# A nanobody against the helical face of ESAT-6

A helical surface lined with lysine, arginine and glutamate poses a particular chemical problem. A binder must displace water from charges of both signs, offer them suitable partners, and fit the shallow patches left by glycine and alanine. The site studied here, on the type VII secretion system protein ESAT-6 from Actinomycetota, was such a surface.

Target sequence: MSELQKLKGTLESISAASKQTGGSLGQFKSKFTGQMGQVRAAIGGSAQRKDQEVIQSLEAASKQVEAAIRALEQAARTASNYGKSL

Starting nanobody: QVQLVESGGGSVQAGGSLRLSCAASGNTDDLLAMGWFRQGPGKEREGVASISVVVGITYYTDSVKGRFTISQDNAKNTIYLQMNSLKPEDTAMYFCAGEVTPKSVDRLSLDYDYWGRGTQVTVSS

Structure prediction before any mutation:
Amino acid sequence: MSELQKLKGTLESISAASKQTGGSLGQFKSKFTGQMGQVRAAIGGSAQRKDQEVIQSLEAASKQVEAAIRALEQAARTASNYGKSL
Amino acid sequence: QVQLVESGGGSVQAGGSLRLSCAASGNTDDLLAMGWFRQGPGKEREGVASISVVVGITYYTDSVKGRFTISQDNAKNTIYLQMNSLKPEDTAMYFCAGEVTPKSVDRLSLDYDYWGRGTQVTVSS
């Protein structure tokens, strides 16, 4: 197998792994969003600082998961496009 | 360069259904997401639904959840918007958009890179 064919195979594997991981994070984010709704309902608009800090921390984590999904989408496209250009 | 062509618009009575299509052509290998946006009379353009064409995750504005479904056909570089239980407030010009550069975590924001000409949807009482 040529060096070029090895590189193409590696790029295809990276693309596939990135798509799989992105999809798995999407499923996790969906479940996590549901759990956040349950936490908000249990807290009920509490004025307590600790309750608000929990909600804010969960929202921040959710945004970071979405950013990671977007990075994986980009990685999958970049790897796939590079492999096709070889 | 990506070209987006919408179709499927029309007039329907409240409670009816329509299905919009958007075909992407040209340099589609860089597409990360596609989405539907709308602009009603006297209103600003707003996001309706979008889909990551890479991983398939979907996003909806609250007013259409449960009524509208976005989907894709990867083999044809085409997305669809199935619109059920239509209301007069859904009346708008509907635009397809394509994202090649990630600019925001909000997949319903207006900062998409390519836009179609739009297709009119009119829902009468």

All structures were modelled, and every effect on binding was computed from them rather than measured. Each trial mutated the baseline, meaning the best nanobody so far.

## 1. R107L

The R107L variant was predicted to lose affinity. In CDR3, R107 had formed a salt bridge with target E73 and lain against target R70 despite their like charges. Leucine could not supply that bridge, and the variant had no reliable modelled placement.

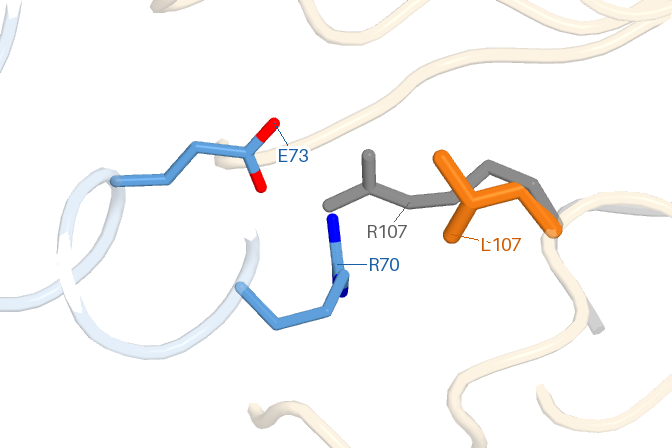
R107L beside target R70 and E73, with the old side chain gray, the new one orange and target residues blue. Here and below, any dashes link polar atoms that lie close in one sampled model; the text goes by what most predictions agree on, which may be fewer bonds.

## 2. K103R

Given K103R, the variant was expected to surpass the baseline in binding, and the mutation was carried forward. This CDR3 lysine had made no steady contact, and arginine only grazed target R70, so the contacts left the gain unexplained.

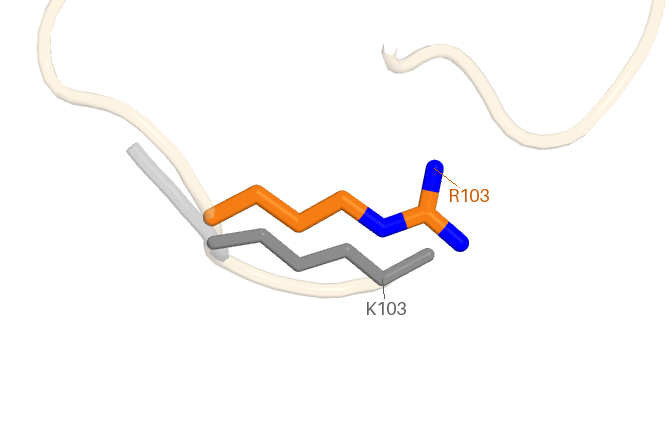
K103R, with no target residue near enough to be drawn.

## 3. R103Q

For R103Q, the prediction was weaker binding. Glutamine grazed target R70 much as arginine had. Elsewhere, new salt bridges joined binder E99 to target R70 and binder R107 to target E66. They apparently did not compensate for binder L32 leaving target E73 and binder V105 losing its backbone hydrogen bond to target R70.

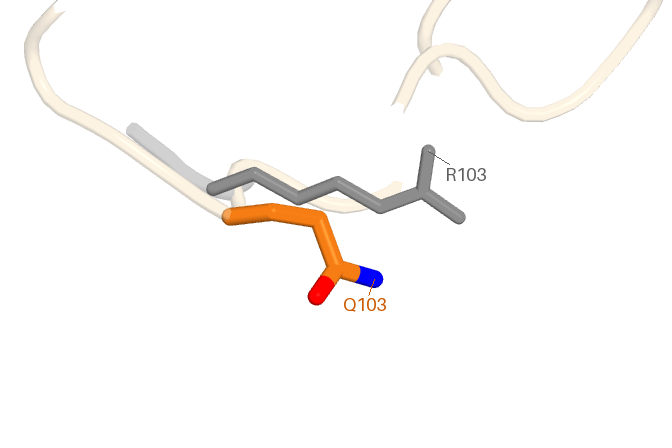
R103Q, with no target residue within drawing range.

## 4. V54L/V55F/V105T

The V54L/V55F/V105T variant was predicted to lose much affinity. In CDR2, L54 exchanged target K19 and E73 for A76, while F55 spread onto target S18, I69 and L72. In CDR3, T105 lacked the backbone bond to target R70. Broader coverage evidently did not ensure a better fit, although no single mutation could be blamed.

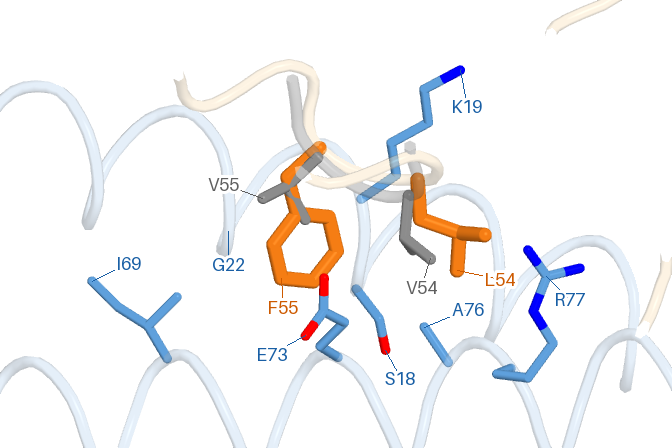
V54L and V55F among target S18, K19, G22, I69, E73, A76 and R77.

## 5. V53A

Given V53A, the variant was expected to fall short of the baseline. Either residue only brushed target R77, but binder D30, L32 and V54 lost contacts with target N81, E73 and R77, respectively. This CDR2 valine may have braced the surrounding loops.

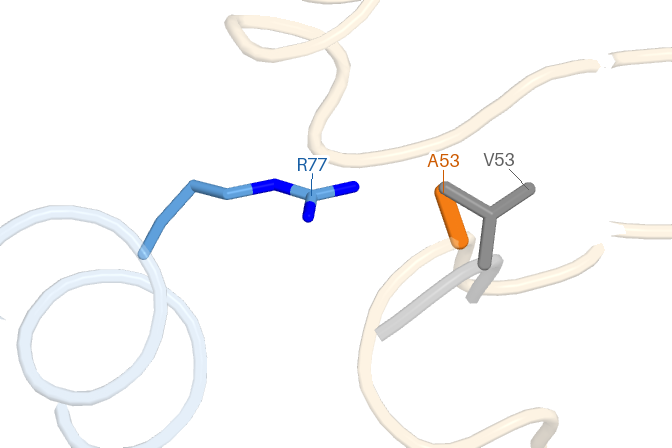
V53A near target R77.

## 6. V105L

For V105L, computed binding was about the same, and the baseline stood. Leucine rested against target E66 and A67, and binder L32 reached target Q74, but the backbone bond from position 105 to target R70 disappeared. Added packing plausibly balanced the lost bond.

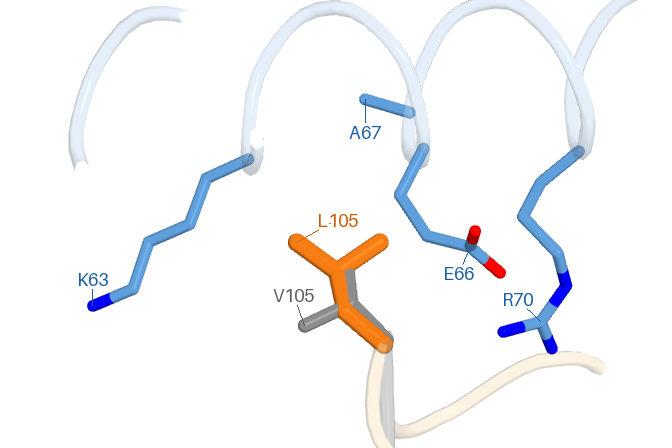
V105L with target K63, E66, A67 and R70.

## 7. D30M/Y59N/S104W

The D30M/Y59N/S104W variant lost predicted affinity. M30 in CDR1 gave up a hydrogen bond to target N81, and the shorter N59 in CDR2 no longer reached target E66. Binder D29 also lost its backbone bond to target R77. In CDR3, W104 settled against target A67, apparently too little return for these polar contacts.

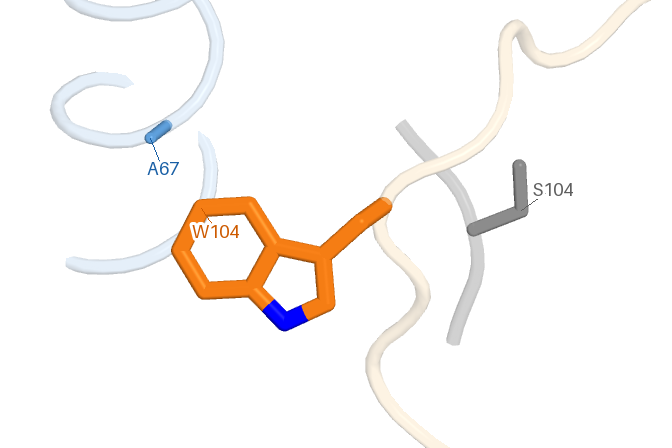
S104W beside target A67.

## 8. Y59W/V105T/R107T

Given Y59W/V105T/R107T, the variant was expected to fall far short of the baseline. The mutations removed both the hydroxyl suited to target E66 and the charge paired with target E73. No dependable binding arrangement emerged, so the new contacts and each mutation's share remained unknown.

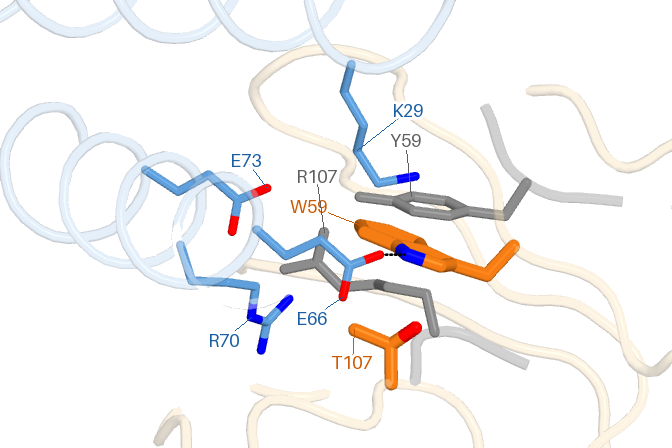
Y59W and R107T with target K29, E66, R70 and E73.

## 9. Y59F

For Y59F, modelled binding was weaker. Tyrosine had lain against target E66 and hydrogen-bonded to it, whereas phenylalanine scarcely touched it. Other contacts shifted too, with binder I57 leaving target G26. Since only the hydroxyl was removed, its bond to the carboxylate probably helped to seat CDR2.

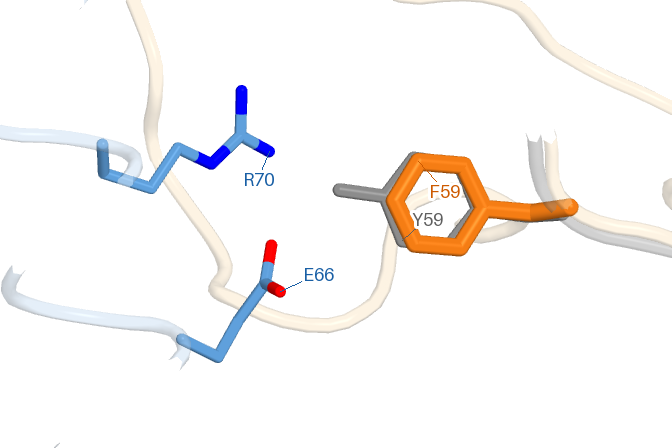
Y59F near target E66 and R70.

## 10. V54W

The V54W variant was predicted to gain affinity and became the baseline. Tryptophan kept valine's contacts with target K19 and R77, released E73 and reached A76 and S80. Its flat indole probably suited a patch of small residues flanked by long side chains.

Target R77 also changed its backbone hydrogen-bond partners, from binder D29 and L31 to D30 and V100. Binder L32 gained target Q74, while binder D30 lost its bond to target N81.

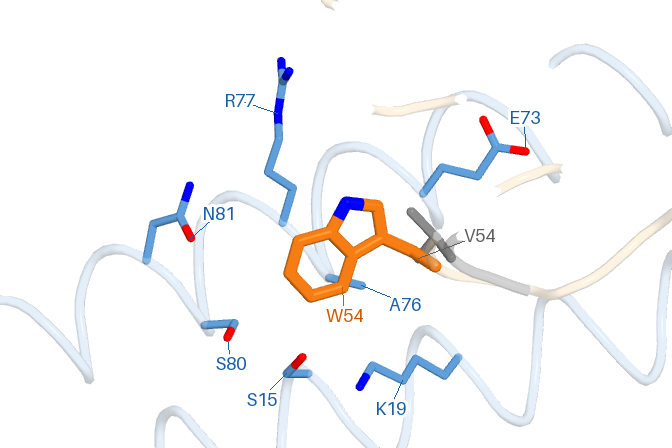
V54W among target S15, K19, E73, A76, R77, S80 and N81.

## 11. I57L/V105T/D106N

Given I57L/V105T/D106N, the variant was expected to outperform the baseline, and all three mutations were kept. L57 in CDR2 still covered target G26 and I69. In CDR3, T105 retained the backbone bond to target R70, which N106 only skimmed, as aspartate had. These unchanged contacts neither explained the gain nor identified its source.

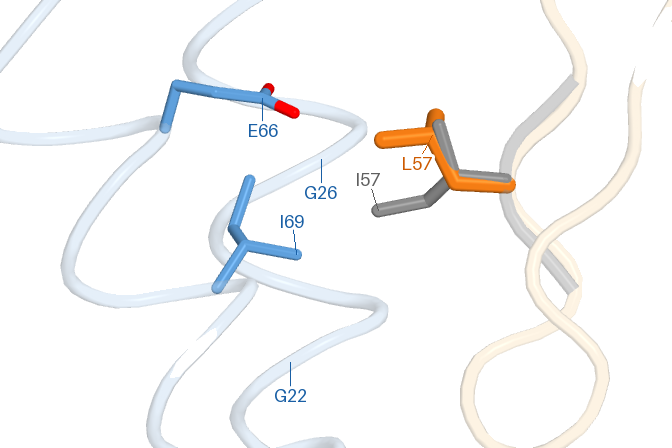
I57L with target G22, G26, E66 and I69.

## 12. D29S/R103F/R107K

For D29S/R103F/R107K, the prediction was much weaker binding. Binder D29 and R107 had formed salt bridges with target K84 and E73, respectively, and the backbone of binder R103 had bonded to target R70. Serine removed a charge, and lysine lacked arginine's broad hydrogen-bonding group. Any of the mutations could have mattered, but the variant could not be placed reliably.

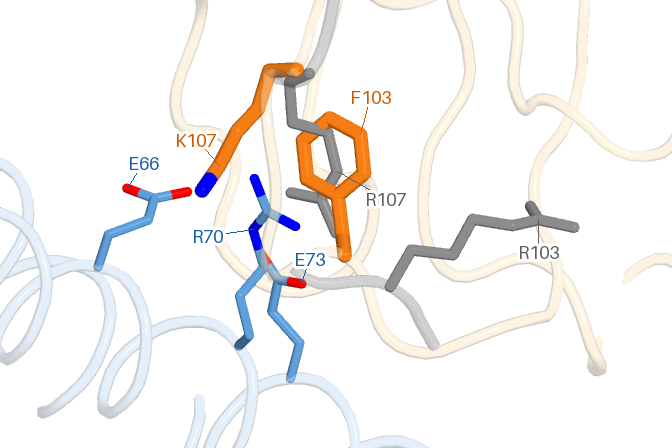
R107K and R103F, laid onto the earlier design's pose, with target E66, R70 and E73.

## 13. L57A

The L57A variant was predicted to keep roughly the affinity of the baseline and was not adopted. Alanine barely reached target G26 and I69, suggesting that leucine's packing there contributed little.

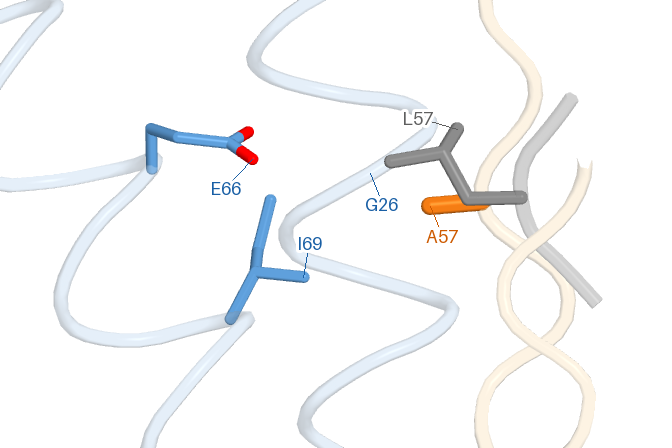
L57A near target G26, E66 and I69.

## 14. L32I/Y59R/S104D

Given L32I/Y59R/S104D, the variant was expected to trail the baseline by a wide margin. I32 in CDR1 lost contact with target Q74. R59 replaced tyrosine's hydrogen bond and packing at target E66 with a salt bridge, but brought positive charge near target K29, a possible repulsion. Binder D104, like serine, only grazed target R70.

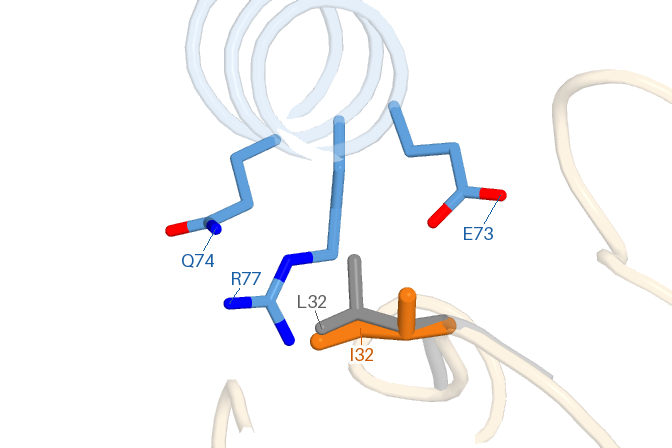
L32I with target E73, Q74 and R77.

## 15. L57V

For L57V, computed binding was about equal, and leucine stayed. Valine made only glancing contact with target G22, G26 and I69. As with alanine, loosening this packing appeared to cost little.

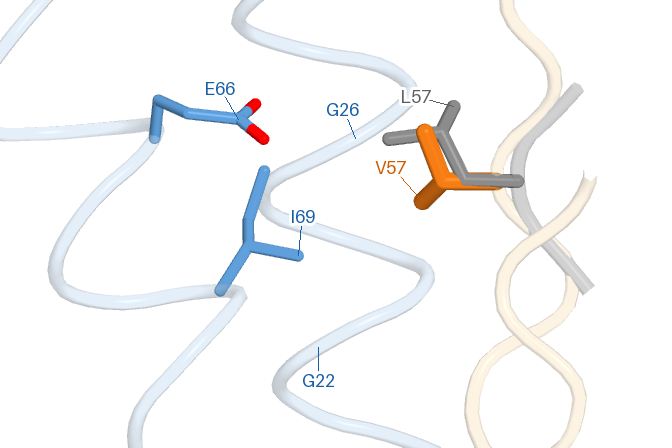
L57V beside target G22, G26, E66 and I69.

## 16. L32I

The L32I variant was predicted to suffer a large loss of affinity. Leucine had spanned target E73, Q74 and R77, whereas isoleucine missed Q74. Moving the branch nearer the backbone probably spoiled a close fit, and this alone could have accounted for the outcome of trial 14.

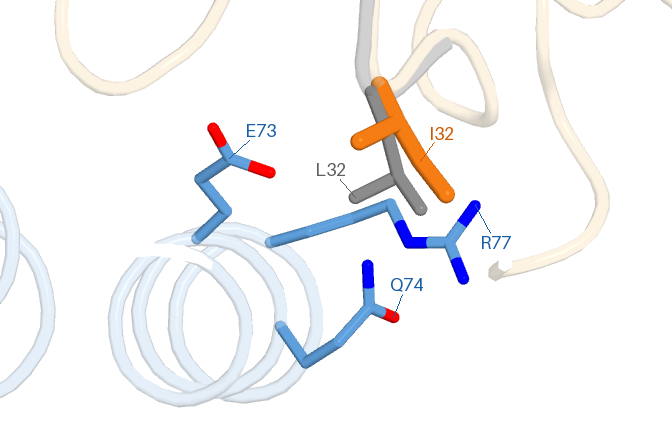
L32I against target E73, Q74 and R77.

## 17. D30W

Given D30W, the variant was expected to bind far less well than the baseline. Tryptophan kept the backbone bond to target R77 and added packing against target N81. Across the interface, however, binder R103 and T105 lost their backbone bonds to target R70. The bulky ring may have shifted the nanobody, and the same new salt bridges seen in trial 3 did not rescue it.

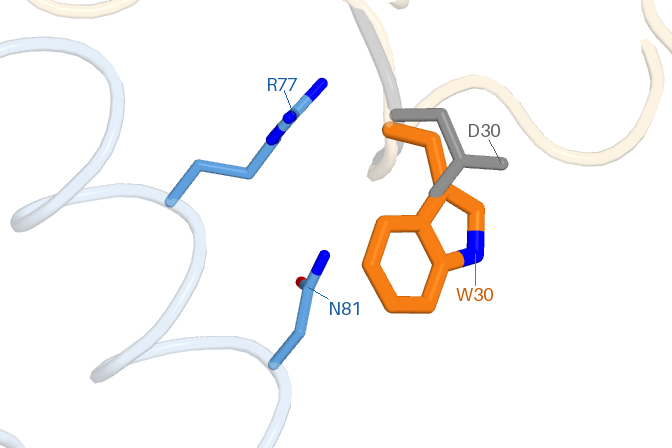
D30W beside target R77 and N81.

## 18. P102N

For P102N, modelled binding was weaker. Asparagine preserved proline's packing against target Q74 and added a hydrogen bond to it, so the contacts did not explain the loss. Proline's ring may have held CDR3 in a useful shape.

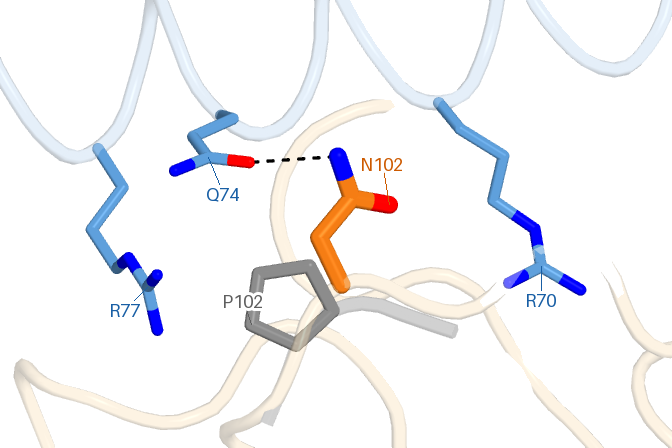
P102N with target R70, Q74 and R77.

## What the target asked of a binder

The best design came from trial 11 and carried V54W/I57L/K103R/V105T/D106N. It was predicted to bind far better than the starting nanobody, with a confidently modelled interface.

Final sequence: QVQLVESGGGSVQAGGSLRLSCAASGNTDDLLAMGWFRQGPGKEREGVASISVWVGLTYYTDSVKGRFTISQDNAKNTIYLQMNSLKPEDTAMYFCAGEVTPRSTNRLSLDYDYWGRGTQVTVSS

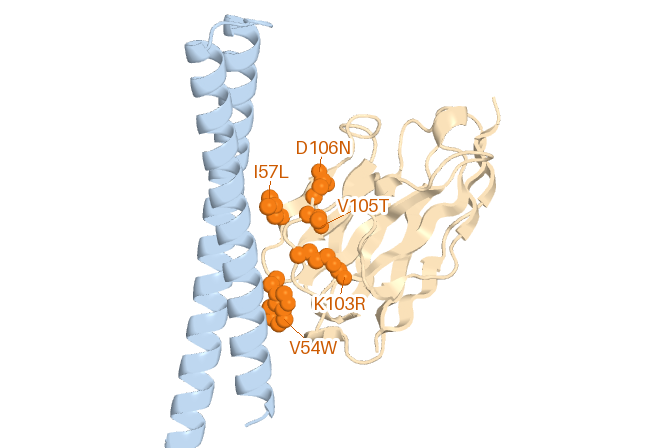
The final complex, with the target pale blue, the binder pale orange and side chains that differ from the start as orange spheres.

The predictions favored leucine at binder position 32, lying across target E73, Q74 and R77, and tryptophan at 54, reaching target A76 and S80. For the target's acids, they favored a tyrosine hydroxyl at 59 facing E66 and arginine at 107 facing E73. Backbone hydrogen bonds held the target's R70 and R77, and binder D29 paired with target K84, although that bridge was never tested alone.

Binder V53, P102 and R103 were also preferred, perhaps for their effects on loop shape, while position 57 tolerated smaller aliphatic residues. The predictions disfavored isoleucine at 32, tryptophan at 30, and removal of the polar groups at 59 and 107. Extra salt bridges or wider packing did not reliably improve computed binding when established hydrogen bonds were lost in exchange.